# Reading an antibody interface on a DUF3253 protein

The starting design is an antibody Fv that sits across helices of its target, a DUF3253 domain-containing protein from Alphaproteobacteria. All structures and binding effects here come from prediction, not measurement.

Target: MNDDTVDNTILSLVEASGAGKSISPAEAAQALDAENWRSRLSAVKQGAVRLAQAGRVEILRKGKPVGPADFKGVYRITLKT

Starting design: VH: EVQLVESGGGLVKPGGSLKLSCTASGFTFDLAGMSWVRQTPEKRLEWVAFIYDRSGNKYYPDTVKGRFTISRDNAENTLYLQMSSLKSEDTAIYYCARNKYNRFEYWGLGTTLTVSS VL: DIQMTQSPSSLSASLGGRVTITCKASQDVSKFVAWYQHKPGKGPRLLIHYSSKLAPGIPSRFSGSGSGRDYSFSISNLEPEDVATYYCLQSRDGFSFGAGTKLELK

This is the structural model for those sequences.
């Protein structure tokens, strides 16, 4: 699974979710690999960090944006407006 | 207004080479992924190359891998397709397309390549 | 490789009518399906992406649905401008188009 595929999948899903909506890491992982989606969670996290650093998405914890360098635990991903 | 203008098509013998160009305007070229997609004489659409906007990573289907090279010159807002070892099956109208994530959002009018002895 | 089997290959319908075109993927494509309209002498036009999302500027009489392997595209209130060939595209793994559906008016 290459980084471009992961990043484009995340971007496509956050776009499709709509303005003000977010996706879970599980949703992105399932789109990448429905059968073994748990094995893709690390790649999704790395993709979310890359995209947040590039200003394309925001990482949310408890509904609030967090920095990609400080982020730990449960998160969601939304399109950066 | 987004515009994509392909050029460089023509008649080439089997085994020959040709380079296509696509000049882009109306958007920030270096922030967009770009593709080449062709329409065969049988009216089938086939993706032939994609270049990622940030990394410059290039992707091809097996049918053209090793024979076709996509490239871009962001300073000139121009996309290229270098084709070599051409086969009769490569005869098609070649479209330049701007990607958005996993789709072809805007397309040019195409340039025609004919590969014939 | 993911194959997209598009049906029918051609169809004829009346103005103001409704048509439906289907695509079946050889494996799950997770709604990464787009639909294109293509007229001679022009580049293809994006109508639908992510199975059901209208592209900007596309009228709501165009619609799409589906998940997994099975996807549908419909045009309601057919107009003369809808005479074209229509293609599905999967983009979950590489890019693969259906063979196309030629729409004609009676």
């Amino acid at each position: 699974m290459n980084d471009d595929t992961v990043d484009n999948t995340i971007l496509s899903l956050v776009e499709a979710s709509g303005a003000g909506k977010s996706i879970s890491p599980a949703e992105a992982a399932q789109a990448l690999d429905a059968e073994n989606w748990r094995s893709r969670l690390s790649a999704v996290k790395q993709g979310a960090v890359r995209l947040a650093q590039a200003g394309r998405v925001e990482i949310l914890r408890k509904g609030k944006p967090v920095g990609p360098a400080d982020f730990k635990g449960v998160y969601r991903i939304t399109l950066k407006t | 207004e987004v515009q994509l203008v392909e050029s460089g098509g023509g008649l080439v013998k089997p085994g020959g080479s040709l380079k296509l160009s696509c000049t882009a305007s109306g958007f920030t070229f270096d922030l967009a992924g770009m593709s080449w997609v062709r329409q065969t004489p049988e009216k089938r659409l086939e993706w032939v190359a994609f270049i990622y906007d940030r990394s410059g990573n290039k992707y091809y289907p097996d049918t053209v891998k090793g024979r076709f090279t996509i490239s871009r010159d962001n300073a000139e807002n121009t996309l290229y397709l270098q084709m070599s070892s051409l086969k009769s099956e490569d005869t098609a109208i070649y479209y330049c397309a701007r990607n958005k994530y996993n789709r072809f959002e805007y397309w040019g009018l195409g340039t025609t390549l004919t590969v014939s002895s | 490789d993911i194959q997209m089997t598009q049906s029918p290959s051609s169809l004829s319908a009346s103005l103001g009518g409704r048509v439906t075109i289907t695509c079946k993927a050889s494996q799950d494509v997770s709604k990464f399906v787009a639909w294109y309209q293509h007229k001679p002498g022009k580049g293809p036009r994006l109508l639908i992406h992510y199975s059901s999302k209208l592209a900007p500027g596309i009228p709501s009489r165009f619609s799409g649905s589906g998940s997994g392997r099975d996807y549908s595209f419909s045009i309601s209130n057919l107009e003369p401008e809808d005479v074209a060939t229509y293609y599905c595209l999967q983009s979950r793994d590489g890019f693969s188009f259906g063979a196309g559906t030629k729409l004609e008016l009676k």

H: and L: mark the antibody's heavy and light chains, each numbered sequentially. Residues without a prefix belong to the target.

In CDR-H2, H:Tyr52, H:Asn57 and H:Tyr59 gather around Asp4, while H:Arg54 forms a salt bridge with Asp7. In CDR-H3, H:Tyr101 lies across Leu11, Ser12 and Glu15, and H:Lys100 and H:Arg103 pair with Glu15. L:Phe32 and L:Tyr50 cover the surface around Leu13, L:Lys53 reaches Ala16, and L:Arg92 hydrogen-bonds to the backbone of Ala31 and Leu32. Each variant is built on, and compared with, the running best.

## 1. What do H:Tyr101Phe, L:Phe32Tyr and L:Tyr50Arg do?

Predicted affinity falls sharply, and the starting design stays. The variant cannot be placed reliably, so its contacts are unknown. All three original rings lie against the target. Moving hydroxyls or putting a charge beside Leu13 and Ala16 may disturb that fit, but the effects cannot be separated.

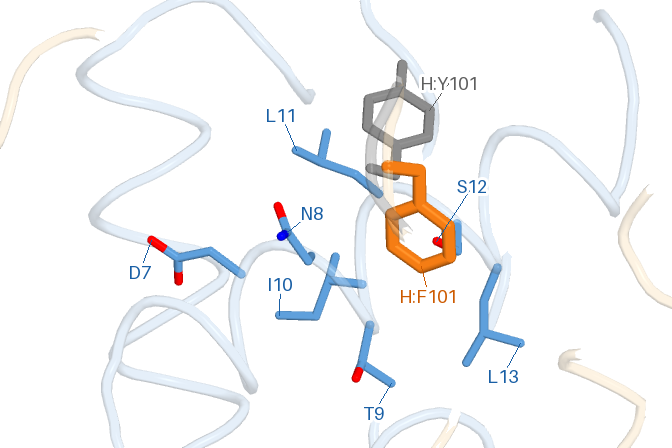
H:Tyr101Phe laid onto the earlier design's pose near Leu11 and Ser12, with the old side chain gray, the new one orange and target residues blue. These views use one predicted model apiece and draw its polar contacts as dashes; the text follows the consensus of the predictions, so the two can differ.

## 2. What follows from L:Ser30Ala and L:Arg92Lys?

The pair is predicted to strengthen binding and becomes the running best. In CDR-L1, L:Ala30 settles against Ala31, which serine only grazed, plausibly a better nonpolar match. In CDR-L3, L:Lys92 keeps the hydrogen bond to the Leu32 backbone but gives up the one to Ala31. L:Phe32 also loses contact with Leu13.

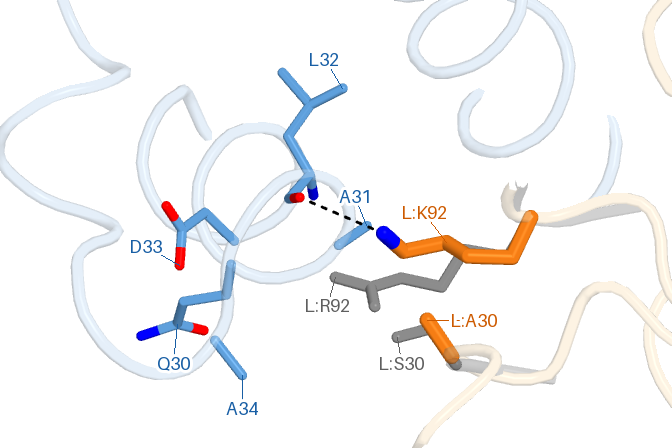
L:Arg92Lys and L:Ser30Ala beside Ala31 and Leu32.

## 3. How do H:Asn102Leu, L:Asp28Met and L:Gly94Leu fare?

Predicted affinity rises, and all three are carried forward. H:Leu102 rests against Asn8, which asparagine only brushed, and L:Phe32 regains Leu13. Neither new light-chain residue holds a steady target contact. Closer packing against the helix may explain the gain, though leucine is not tested alone.

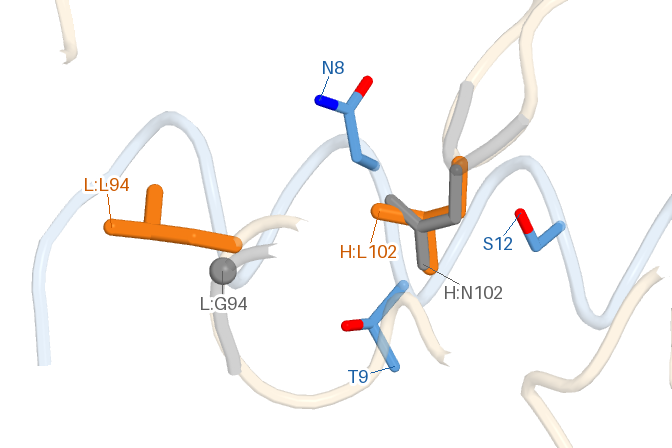
H:Asn102Leu and L:Gly94Leu, with Asn8, Thr9 and Ser12.

## 4. What about H:Tyr52Gln, H:Tyr101Asn and L:Lys92Met?

Together they are predicted to weaken binding greatly and are dropped. H:Gln52 still touches Asp4 and hydrogen-bonds to Asn8, while H:Asn101 stays against Leu11 and Ser12 and hydrogen-bonds to Glu15. L:Met92 touches Leu32 but cannot bond to its backbone as lysine does. The new polar contacts apparently do not repay the loss of the rings and that bond.

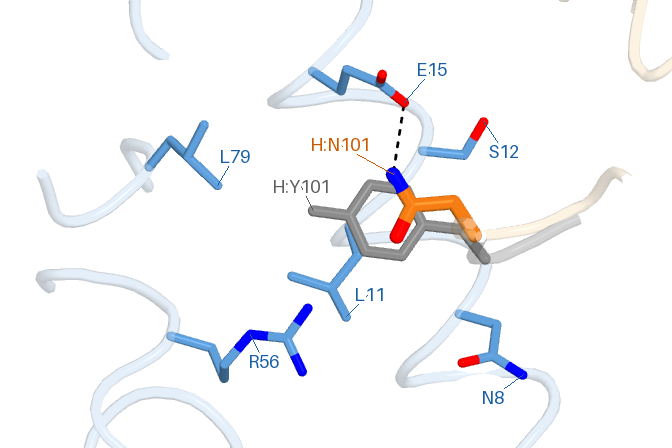
H:Tyr101Asn near Leu11, Ser12 and Glu15.

## 5. What comes of H:Met34Glu, H:Asp53Glu and H:Asn99Thr?

Predicted affinity rises, making this the running best. None of the new residues contacts the target steadily, and H:Asp53 had only skimmed Arg56. Elsewhere, the H:Tyr101 backbone gains a hydrogen bond to Ser12, while H:Lys100 loses Glu15 and L:Lys53 loses its hold on Ala16. The loops may shift, but the contacts do not clearly explain the gain.

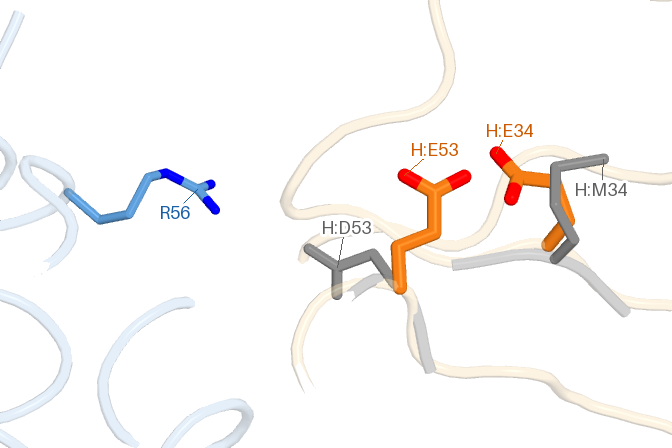
H:Asp53Glu and H:Met34Glu, with Arg56.

## 6. Where do H:Ser55Arg and H:Tyr59His lead?

They are predicted to weaken binding and are not kept. H:Arg55 replaces serine's hydrogen bond to Asp4 with salt bridges to Asp4 and Asp7, but also approaches the like-charged Arg50. H:His59 still hydrogen-bonds to Asp4, yet loses tyrosine's packing there and its bond to Asn2. Repulsion or those lost contacts could outweigh the new bridges.

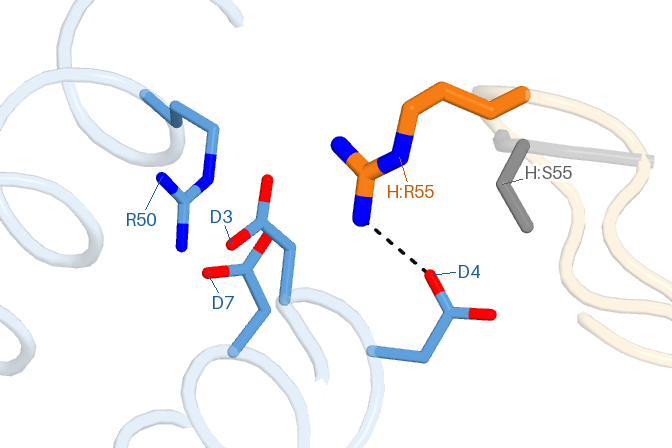
H:Ser55Arg near Asp4, Asp7 and Arg50.

## 7. What happens with H:Tyr59Asp, H:Leu102Ile and H:Arg103Leu?

Predicted affinity falls, so the running best stands. H:Asp59 loses tyrosine's contacts, perhaps repelled by Asp4. H:Ile102 touches Ser12 but, unlike leucine, misses Asn8. H:Leu103 cannot form arginine's salt bridge with Glu15, although H:Lys100 takes up that role. H:Tyr101 shifts from Ser12 toward Asn8, so the disturbance spreads beyond the mutated residues.

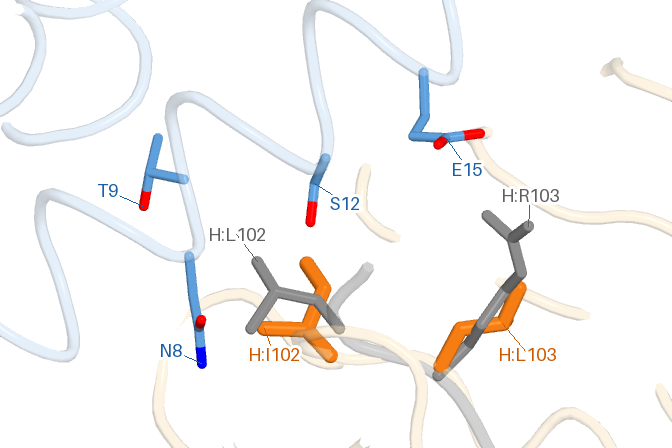
H:Leu102Ile and H:Arg103Leu near Asn8, Ser12 and Glu15.

## 8. What do H:Leu31Lys and H:Asn57Tyr change?

The result is a large fall in predicted affinity, and both are discarded. In CDR-H1, H:Lys31 loses the backbone hydrogen bond that H:Leu31 makes to Arg56, possibly because the positive charges repel. H:Tyr57 hardly meets Asp4, where the compact asparagine supplies a hydrogen bond.

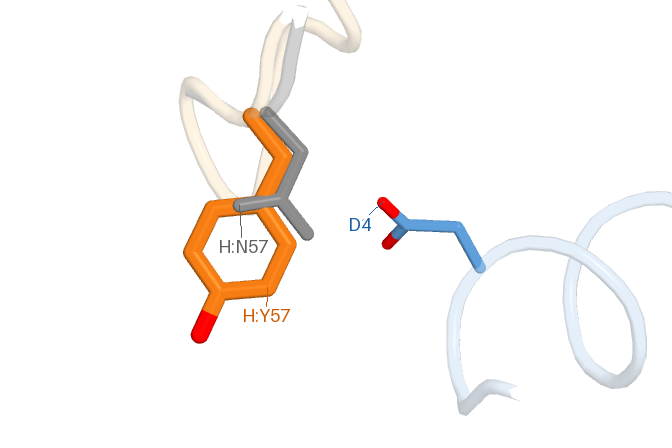
H:Asn57Tyr beside Asp4.

## 9. How do H:Tyr52Leu, H:Phe104Met and L:Ala30Ser play out?

This variant is predicted to weaken binding substantially and is set aside. H:Leu52 touches Asp4 but no longer spans to Asn8 as tyrosine does. New hydrogen bonds, from L:Ser30 to the Ala31 backbone and from H:Arg54 to Asn8, do not compensate. Neither residue at H:104 holds a target contact, so any effect there is probably indirect.

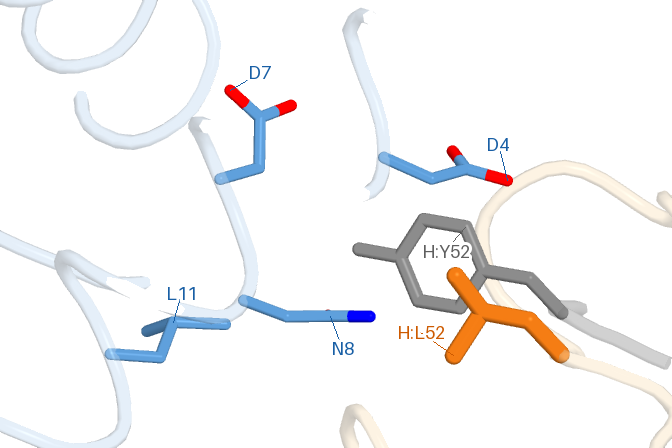
H:Tyr52Leu near Asp4 and Asn8.

## 10. What results from H:Arg54Leu, H:Ser55Leu and H:Tyr101Glu?

Predicted affinity falls steeply, with no dependable pose, and nothing is kept. The leucines cannot reproduce the salt bridge to Asp7 or the hydrogen bond to Asp4. Glutamate would put a negative charge near Glu15 where a ring lay. Any of these could contribute.

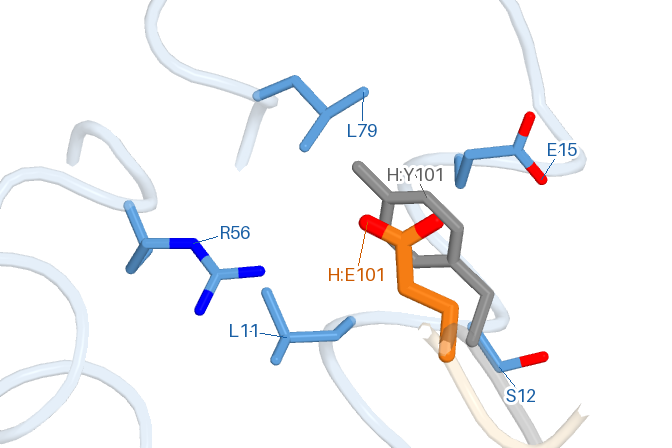
H:Tyr101Glu near Leu11, Ser12 and Glu15.

## 11. What do H:Arg54Trp, H:Leu102Val and L:Tyr50Phe bring?

They are predicted to weaken binding greatly, leaving the running best unchanged. H:Trp54 lies against Asp7 and Leu11, removing the like-charge pairing with Arg50 but also the salt bridge. H:Val102 and L:Phe50 keep their predecessors' partners. Elsewhere, H:Tyr101 loses its bond to Ser12 and L:Phe32 loses Ala31, while H:Tyr52 and L:Lys53 gain hydrogen bonds. The missing salt bridge is one plausible cost.

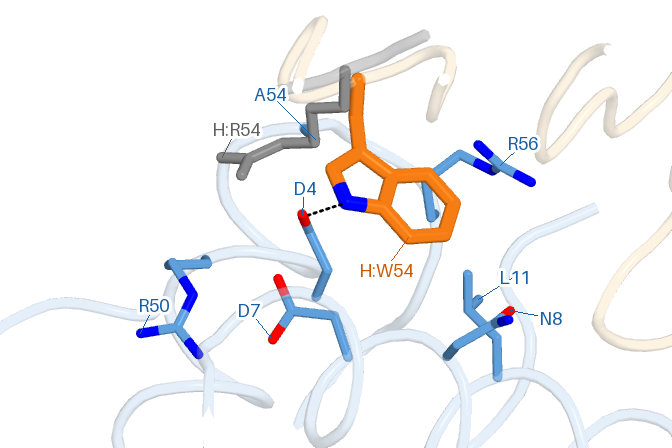
H:Arg54Trp among Asp7, Leu11 and Arg50.

## 12. What is the effect of H:Leu31Phe and H:Tyr59Arg?

Predicted affinity holds about level, and the running best stays. H:Phe31 trades the backbone bond to Arg56 for packing against Asp7, Leu11, Leu51 and Arg56. H:Arg59 only brushes Asn2 and Asp4, where tyrosine hydrogen-bonds. A gain at one site may cancel a loss at the other.

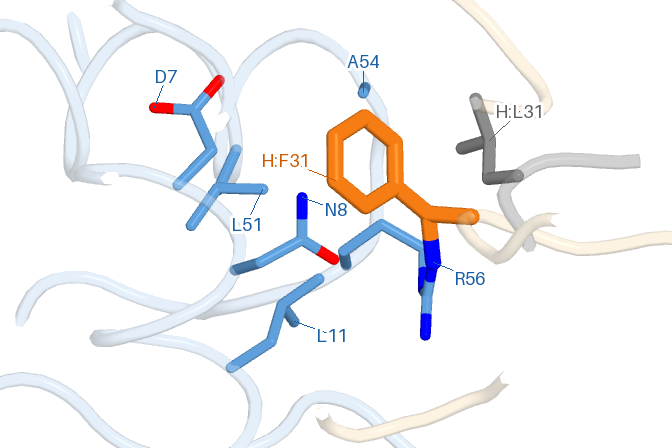
H:Leu31Phe near Asp7, Leu11, Leu51 and Arg56.

## 13. What about H:Tyr101Asn, L:Ala30Leu and L:Lys92Ile?

Predicted affinity falls a long way, and the mutations are dropped. The pose is too uncertain to read. Asparagine offers less surface than the H:Tyr101 ring, leucine may crowd Ala31, and isoleucine's side chain cannot hydrogen-bond to Leu32.

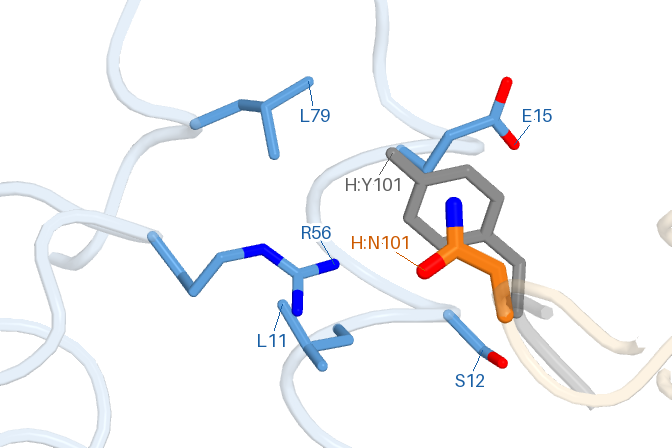
H:Tyr101Asn beside Leu11, Ser12 and Glu15.

## 14. How do H:Asn57Thr, L:Tyr50Phe and L:Lys53Arg turn out?

The combination is predicted to weaken binding severely and is not carried forward. H:Thr57 keeps the hydrogen bond to Asp4, L:Phe50 still covers Leu13 and Ala16, and L:Arg53 bonds to the backbone of Ala16, which lysine only skims. These contacts do not explain the loss. Variant 11 shares L:Tyr50Phe, so the hydroxyl may matter.

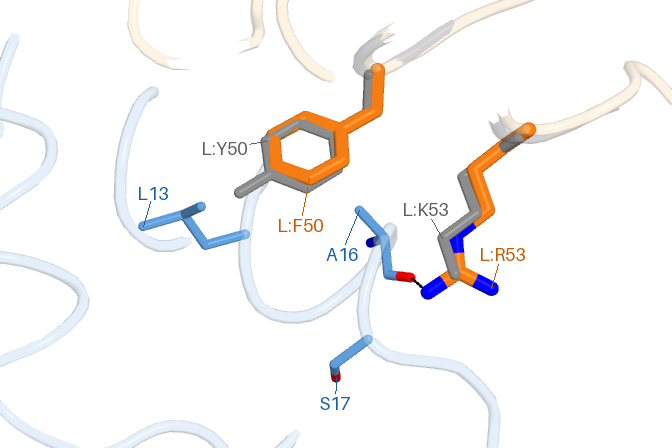
L:Tyr50Phe and L:Lys53Arg near Leu13 and Ala16.

## 15. What follows from H:Phe29Glu, H:Leu31Pro and L:Lys92Arg?

Predicted affinity falls heavily, so the running best remains. H:Pro31 loses the backbone bond to Arg56. H:Phe29 makes no steady target contact, but a charge in its place may unsettle CDR-H1. L:Arg92 restores the bond to the Ala31 backbone, while L:Phe32 loses Ala31 and H:Tyr59 no longer rests against Asp4.

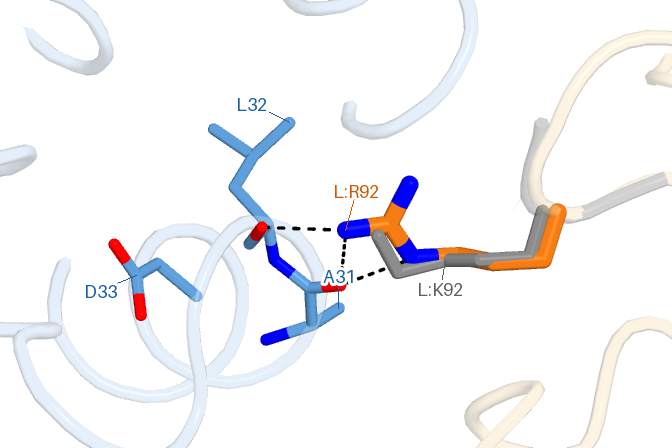
L:Lys92Arg beside Ala31 and Leu32.

## 16. What do H:Leu31Arg, H:Tyr59Thr and L:Phe32Trp do?

They are predicted to weaken binding greatly and are discarded. No trustworthy pose emerges. Arginine could repel Arg56, threonine may be too short to reach Asn2 and Asp4, and tryptophan may overfill the space among Thr9, Ser12, Leu13 and Ala31.

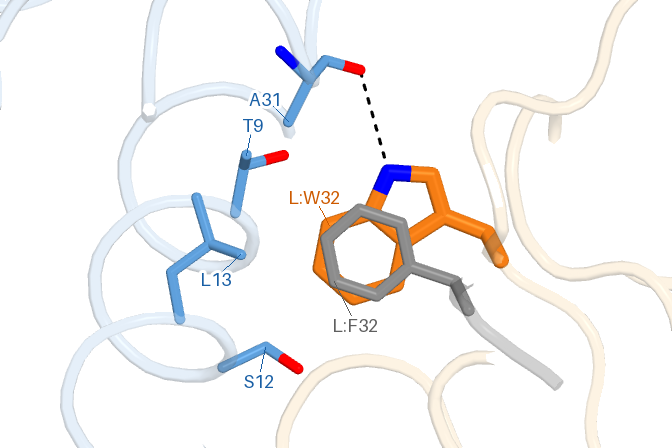
L:Phe32Trp among Thr9, Ser12, Leu13 and Ala31.

## What this target wants from a binder

Variant 5 is the overall best, with a confidently modelled interface and predicted affinity far above the start. It carries H:Met34Glu, H:Asp53Glu, H:Asn99Thr, H:Asn102Leu, L:Asp28Met, L:Ser30Ala, L:Arg92Lys and L:Gly94Leu.

Final design: VH: EVQLVESGGGLVKPGGSLKLSCTASGFTFDLAGESWVRQTPEKRLEWVAFIYERSGNKYYPDTVKGRFTISRDNAENTLYLQMSSLKSEDTAIYYCARTKYLRFEYWGLGTTLTVSS VL: DIQMTQSPSSLSASLGGRVTITCKASQMVAKFVAWYQHKPGKGPRLLIHYSSKLAPGIPSRFSGSGSGRDYSFSISNLEPEDVATYYCLQSKDLFSFGAGTKLELK

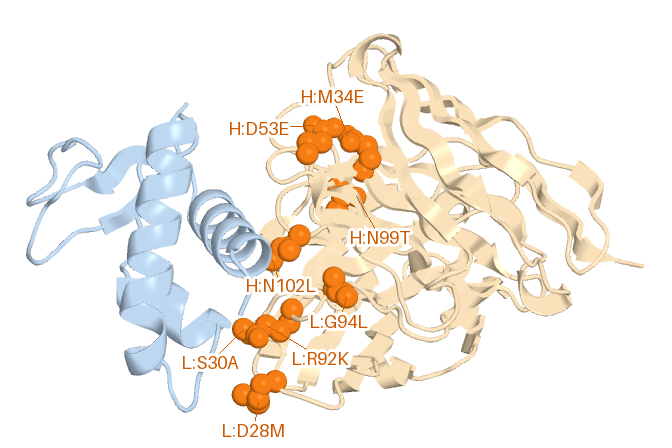
The final complex, with the target pale blue, the binder pale orange and side chains that differ from the start as orange spheres.

Every variant combines mutations, so preferences at single positions are inferences. Along the helix from Asp4 to Ala16, the predictions favor tyrosines at H:52, H:101 and L:50, phenylalanine at L:32 and leucine at H:102. For the acidic residues, they favor hydrogen-bond donors around Asp4 (H:Ser55, H:Asn57 and H:Tyr59), with H:Arg54 facing Asp7 and H:Arg103 facing Glu15. At the edges, they favor a small L:Ala30 against Ala31, L:Lys92 at the Leu32 backbone, and leucine or perhaps phenylalanine at H:31.

The predictions argue against adding positive charge near Arg50 or Arg56, placing acids beside Asp4 or Glu15, and replacing the helix-facing tyrosines or L:Phe32, even with similar rings. An extra hydrogen bond or salt bridge is not in itself a sign of stronger predicted binding.